# Mutating a minibinder against UPF0250 protein HKO88_09215

A methionine sits on a strand at the binding site of UPF0250 protein HKO88_09215, from Xanthomonadales bacterium, flanked by nonpolar residues and a serine-rich loop. All structures and outcomes here are computed, and none has been tested by experiment.

Target (possibly one domain): MASVNPPKNTQNEQETLFEFPCKFPVKAMGRDEKSLEALVTGIVLRHAELWMDEPVTTIPSSSGTYLSVTVTIEATSKPQLDRIYQDLTDCEQVLIAL

Starting minibinder: QIREYLRRAIRKLEREFPSAEEAYDFLKEFLETAGFDGEIHFFYFGRSSPISKEELQKLIEELLEKADDKSESELRNRLIRILAVIAASAIEQ

This is the structural model for those sequences.
Amino acid sequence: MASVNPPKNTQNEQETLFEFPCKFPVKAMGRDEKSLEALVTGIVLRHAELWMDEPVTTIPSSSGTYLSVTVTIEATSKPQLDRIYQDLTDCEQVLIAL
Amino acid sequence: QIREYLRRAIRKLEREFPSAEEAYDFLKEFLETAGFDGEIHFFYFGRSSPISKEELQKLIEELLEKADDKSESELRNRLIRILAVIAASAIEQ
């Protein structure tokens, strides 16, 4: 289970069904400003626990303008994921979450 | 139909990217950085077949090369809708 693909596109089928619990990499991207990592991490871990204590990772964009924050969680239900993404979308510093 | 998250994402991106060039720059870096993997159905644009990340990036570059054929506002709106579709694909339709 070291390799992680987004669960939403795991097969050639038209619909995606998650089997919970599962490893789920929550990704959020915004401008590379102080506190983005902390904001994203705080939002995600309010609703979930890290998958096997995997560290939160960040990847700056090639230009350095943007930062992608990945918080890999143990996802336990669809409503849990929905709450996480709603809170990420409500965060003005997060431009997109996937 | 557009999910609530998609509507919010579109509105946020419209405020953030006032020009087509800025929206394109973000889309390009998002595709490079997010580790996006797989195919996207773009039924919002009248396509029913999947498109790869590389094909999407090439299509966007072609749209920008033809910018003098379209208004800046129309091109920006198309780029923002592509970003929103990619985000919606990550959340499940």

Each step mutates the reference, the best design so far, and is compared with it. Residues are the binder's unless marked as the target's.

## Step 1: R15L, L83Y, A87S

Problem: What follows from changing helices 1 and 4 together?

Solution: The trio is predicted to destabilize the complex, and no reliable pose emerges. Leucine cannot keep R15's salt bridge to target E92. Near target I96, which A87 packs against and L83 grazes, the added hydroxyls may also fit poorly.

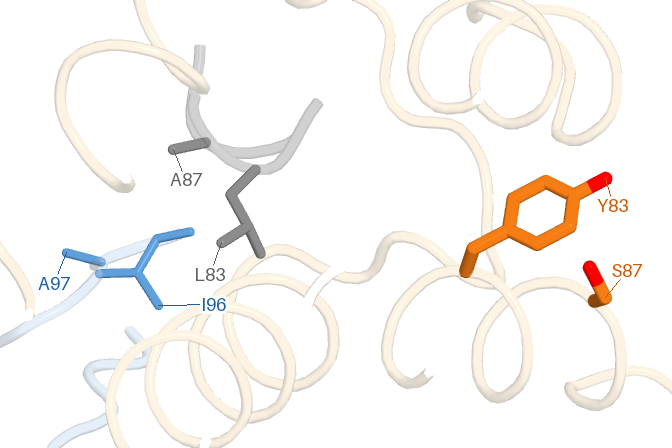
A87S and L83Y are overlaid on the earlier pose near target I96 and A97, with old side chains gray, new ones orange and target residues blue. These views use one predicted model apiece and draw its polar contacts as dashes; the text follows the consensus of the predictions, so the two can differ.

## Step 2: K12V, E92S

Problem: How do two shorter side chains fare?

Solution: Predicted stability falls, and the binder's placement becomes uncertain. From helix 1, K12 hydrogen-bonds to the backbone of target T89, C91 and V94, which valine's side chain cannot do. Binder E92 only brushes the target, so K12V is the likelier cause.

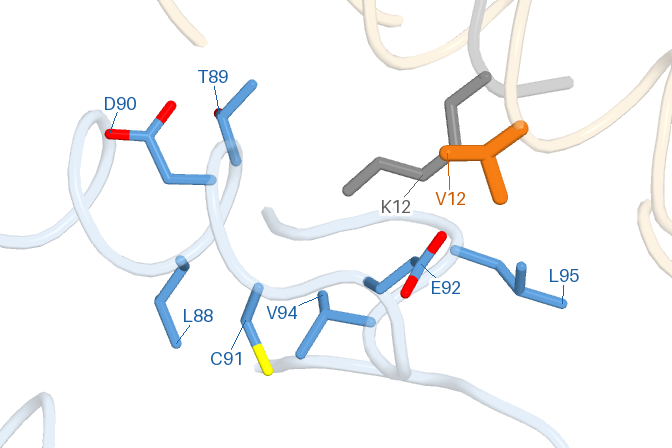
K12V is shown with target T89, C91, V94 and L95.

## Step 3: R15Y, A34Y

Problem: What do tyrosines do in helix 1 and the loop after helix 2?

Solution: They are predicted to destabilize the complex, leaving no dependable pose. The salt bridge to target E92 again loses its arginine. A34 lies just within reach of target K27 and S68, where a ring may lack room.

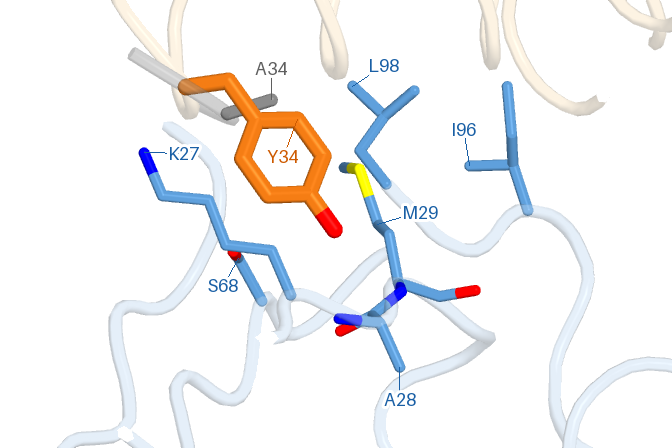
A34Y is shown with target K27, M29 and S68.

## Step 4: Y5S, K12Y, F26Y

Problem: What happens when three contact residues change at once?

Solution: A large destabilization is predicted, with no trustworthy pose. Y5 gives up the ring that rests on target Q86, and K12 its amine. F26, in helix 2, gains a hydroxyl amid target M29, Y66, L95 and I96, a largely nonpolar patch. Any of these could contribute.

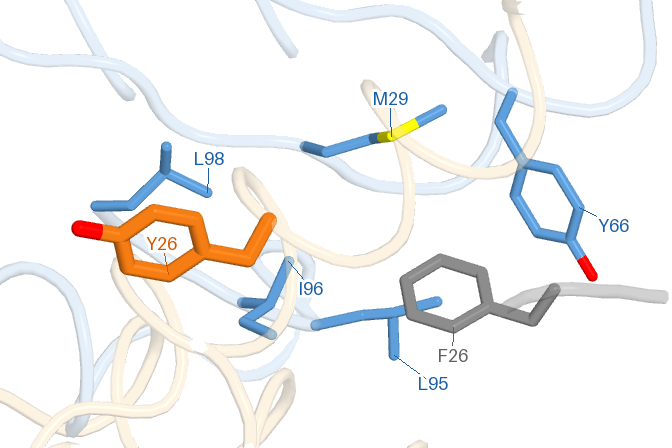
F26Y is overlaid on the earlier pose among target M29, Y66, L95 and I96.

## Step 5: E4M, E29D, A87R

Problem: How does the interface respond to rearranged charges?

Solution: The modelled complex is destabilized and its pose unresolved. E29, in helix 2, hydrogen-bonds to target S61 and S63, which the shorter aspartate may struggle to reach. Arginine brings charge beside nonpolar target I96, while E4 has no steady contact to lose.

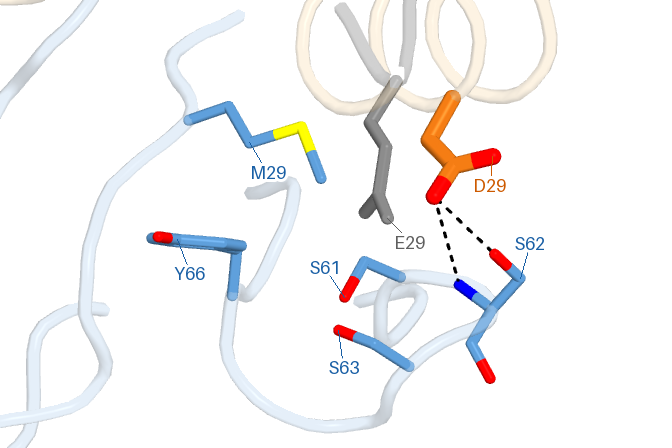
E29D is shown with target S61, S62, S63 and Y66.

## Step 6: L13Q, L64V, N77S

Problem: What comes of one interface mutation and two away from the target?

Solution: Together they are predicted to stabilize the complex, and this design becomes the reference. L13, in helix 1, packs against target L95, whereas Q13 hydrogen-bonds to that residue's backbone. This bond plausibly explains the gain, although it is not tested alone and E16 now sits near the like charge of target E92.

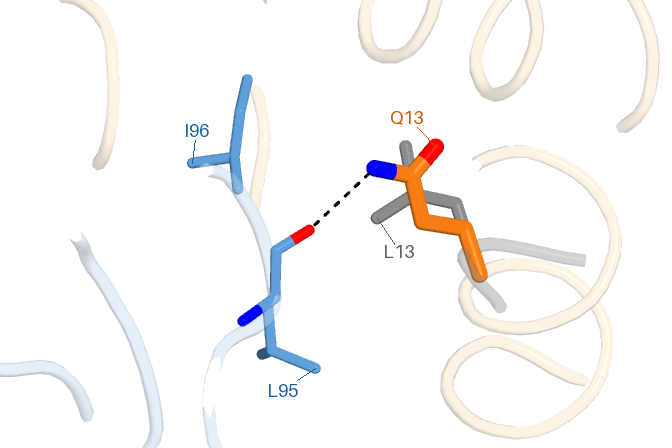
L13Q is shown with target L95 and I96.

## Step 7: E29V, F36I, A87Y

Problem: What is the effect of valine, isoleucine and tyrosine at these contacts?

Solution: Predicted stability is essentially unchanged, so the reference stays. V29 trades serine hydrogen bonds for packing on target M29, I59 and S61. Y87 reaches target L98 and the backbone of target A97, while I36 loses F36's contact with target L98. The binder shifts and Q13's bond disappears, so gains and losses may cancel.

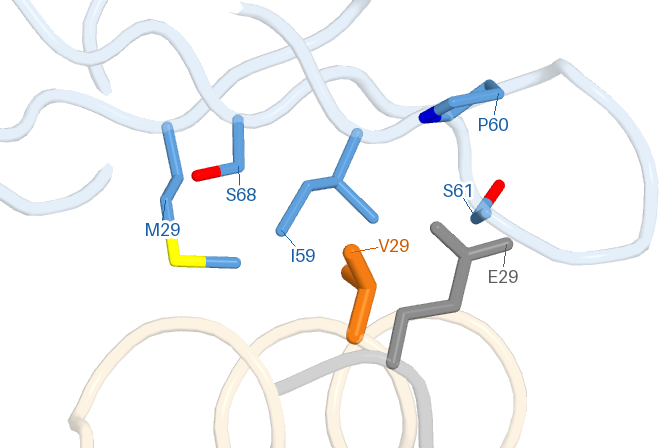
E29V is shown near target M29, I59 and S61, with the old binder overlaid on the new pose.

## Step 8: A87Q, I91A

Problem: What if one helix 4 residue grows while another shrinks?

Solution: The pair is predicted to stabilize the complex and is carried forward. Q87 keeps alanine's contact with target I96. A91 gives up isoleucine's packing on target Y85 and just grazes target K78, while Y5 gains contact with target T89. The binder may seat better, but the contacts offer no clear explanation.

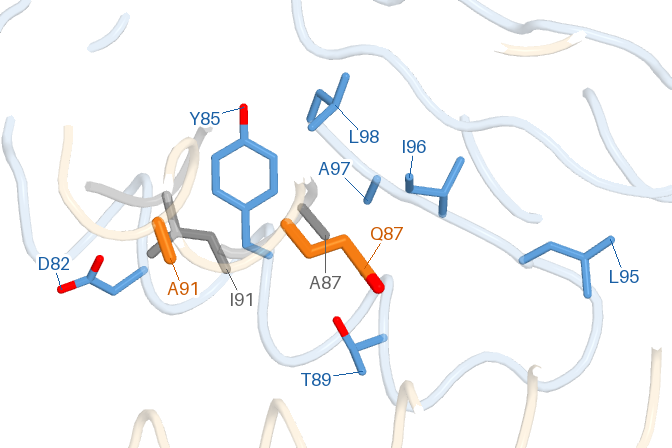
A87Q and I91A are shown with target Y85, T89, I96 and L98.

## Step 9: Y5M, T33S, Q87R

Problem: How do methionine, serine and arginine suit three packing positions?

Solution: The prediction is a severe destabilization without a settled pose. Y5's ring leaves target T89, and arginine again neighbors target I96. Loop residue T33 loses a methyl group that probably helps it pack against target M29 and I59.

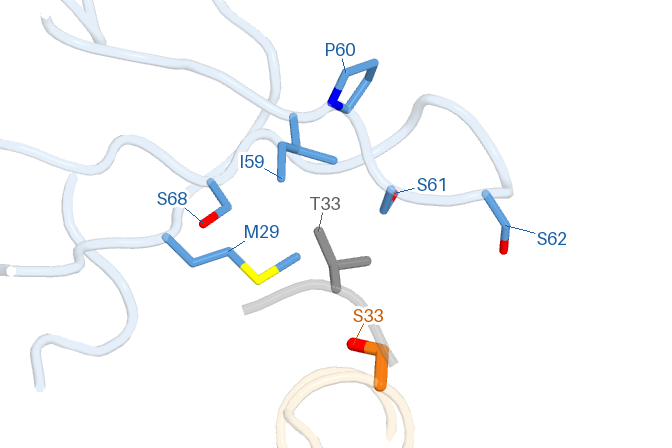
T33S is overlaid on the earlier pose near target M29, I59 and S61.

## Step 10: R15M, F17W, A34P

Problem: What results from mutating helix 1 and two loops?

Solution: These mutations are predicted to destabilize the complex greatly, and docking is uncertain. Methionine cannot form R15's salt bridge, and tryptophan adds bulk where F17 meets target L95. Proline may distort the loop where A34's backbone hydrogen-bonds to target K27.

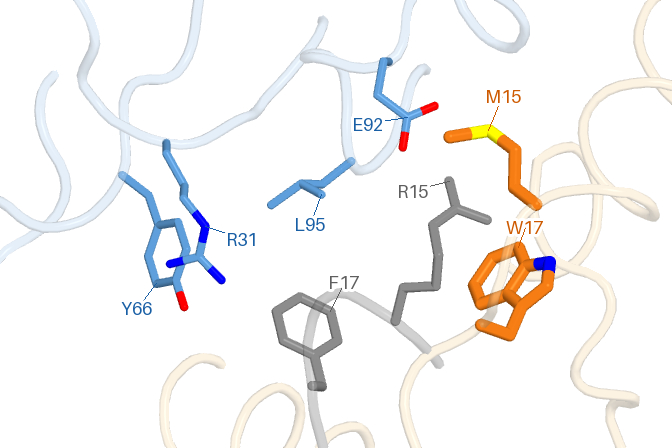
F17W and R15M are overlaid on the earlier pose near target R31, E92 and L95.

## Step 11: F30I, Q87L, Q93T

Problem: What do branched side chains do in helices 2 and 4 and at the terminus?

Solution: Predicted stability drops sharply. F30 spans target M29, I96 and L98, but I30 reaches only target I96. The pose shifts, and F17 leaves target L95. L87 adds contact with target T89, and H41 and F43 meet target F18, apparently without making up for the lost packing.

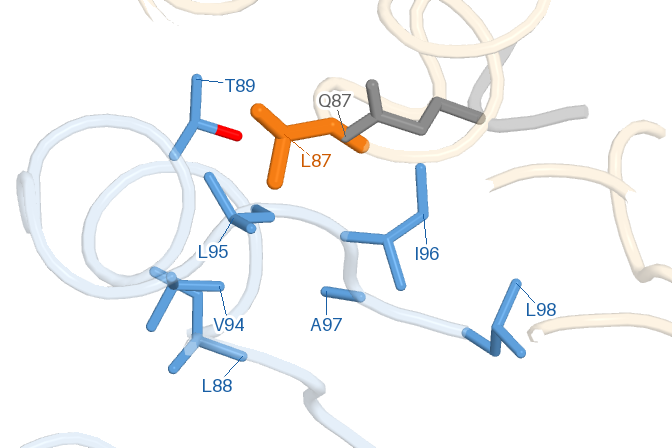
Q87L is shown with target T89, I96 and L98.

## Step 12: Y5M, I60Y

Problem: What if helix 1 loses a tyrosine and helix 3 gains one?

Solution: The complex is strongly destabilized in the prediction. M5 still packs against target T89, position 60 stays off the interface, and Q87 even gains a hydrogen bond to target T89. The contacts do not explain this result.

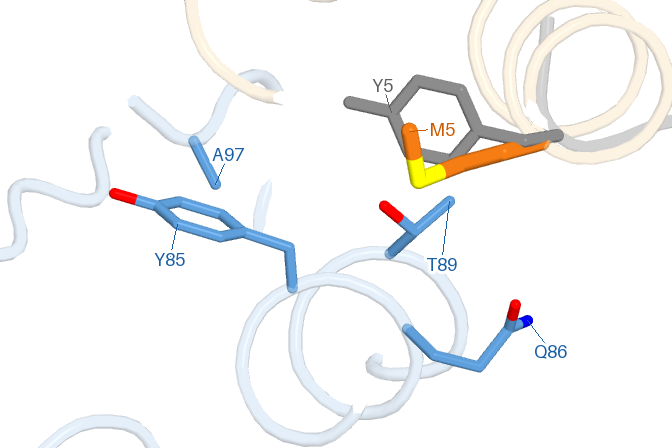
Y5M is shown with target Y85, Q86 and T89.

## Step 13: Y5M, E92A

Problem: How does Y5M behave with a different partner mutation?

Solution: A large destabilization is again predicted, now without a credible pose. Binder E92 has no steady target contact, whereas Y5 rests on target T89. Every design lacking Y5 fares much worse, suggesting that its broad ring matters, though it is never replaced alone.

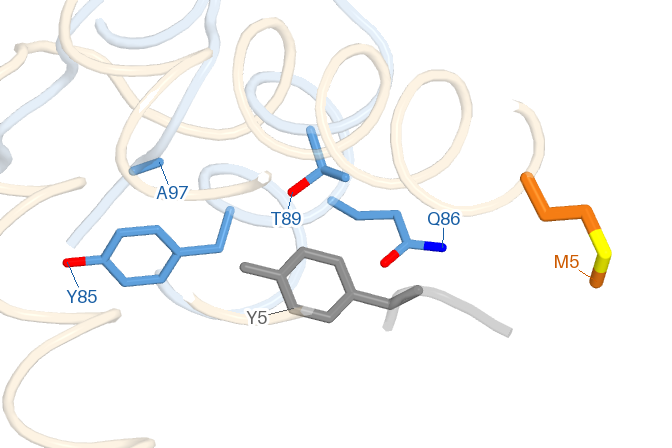
Y5M is overlaid on the earlier pose near target Y85, Q86 and T89.

## Step 14: E16G, F17L, D25L

Problem: What follows from removing two acids and a ring?

Solution: The combination is predicted to stabilize the complex and becomes the reference. At the end of helix 1, G16 replaces E16's salt bridge to target R31 with a backbone hydrogen bond, and E22 takes over the bridge. The like-charge encounter with target E92 disappears. L17 retains contact with target L95, and L25 packs on target Y66, where D25 has no steady contact. Reduced repulsion and added packing may both help.

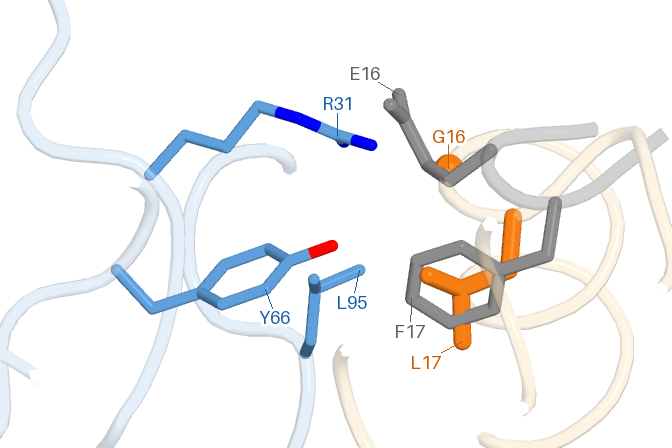
E16G and F17L are shown with target R31, Y66 and L95.

## Step 15: G38A, E92A

Problem: Do residues without steady target contacts matter?

Solution: This pair is predicted to destabilize the complex severely, leaving its arrangement in doubt. Contacts give no reason. The loop may need G38's flexibility, or E92A, also present in step 13, may carry a cost of its own.

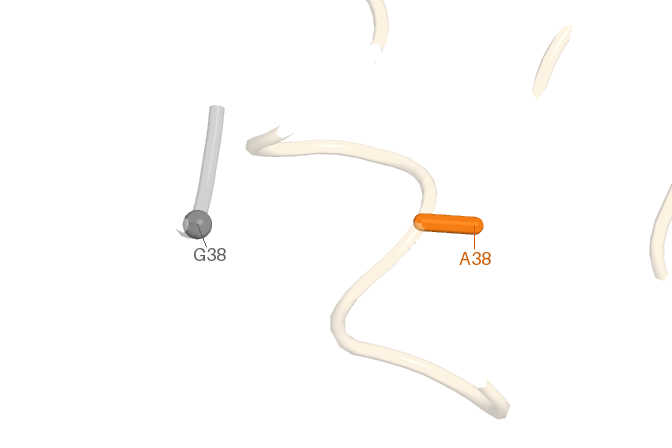
G38A is overlaid on the earlier pose, with no target residue close enough to draw.

## Step 16: T33S, G35S

Problem: How does the loop after helix 2 respond to serines?

Solution: The computed complex is greatly destabilized, with no convincing pose. T33 again loses its methyl beside target M29 and I59. G35 hydrogen-bonds to target K27 through its backbone, possibly in a conformation that serine disfavors.

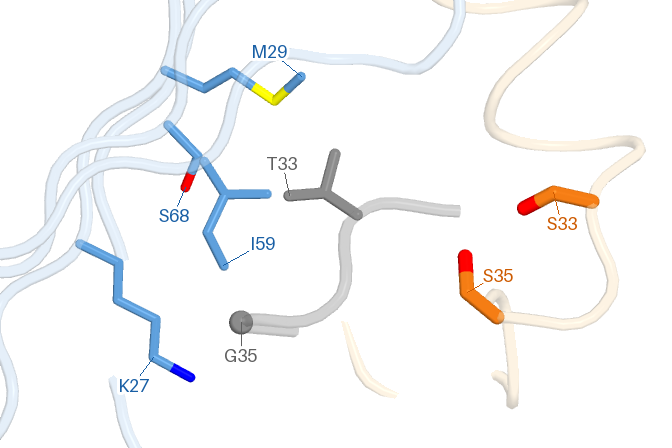
T33S and G35S are overlaid on the earlier pose near target K27, M29 and I59.

## The final design

The best design comes from step 14 and carries L13Q, E16G, F17L, D25L, L64V, N77S, A87Q and I91A. Its complex is confidently modelled and predicted to be far more stable than the starting one.

Final sequence: QIREYLRRAIRKQERGLPSAEEAYLFLKEFLETAGFDGEIHFFYFGRSSPISKEELQKLIEELVEKADDKSESELRSRLIRILAVIQASAAEQ

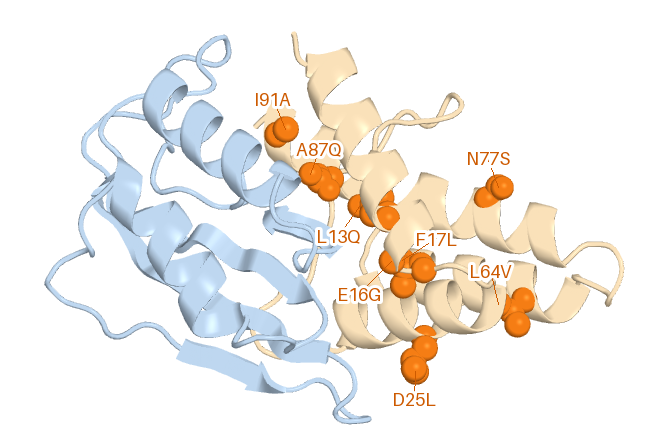
The final complex shows the target in pale blue, the binder in pale orange and mutated side chains as orange spheres.

## What this target wants

The predictions favor a nonpolar center, with F26 and F30 covering target M29 and I96, T33 against target I59, and leucines at 17 and 25 on target L95 and Y66. Y5 lies on target Y85 in the final pose, and uncharged Q87 meets target I96.

Around this center, they favor long polar side chains: K12 and Q13 for the target's backbone, and E29 and E32 for its serine loop. R8, R15 and E22 pair with target D90, E92 and R31, respectively.

Since mutations always come in groups, the cautions are inferences. The predictions argue against replacing Y5, K12 or R15, shrinking F30 or T33, placing arginine at 87 or an acid near target E92, and altering the small loop residues A34, G35 and G38.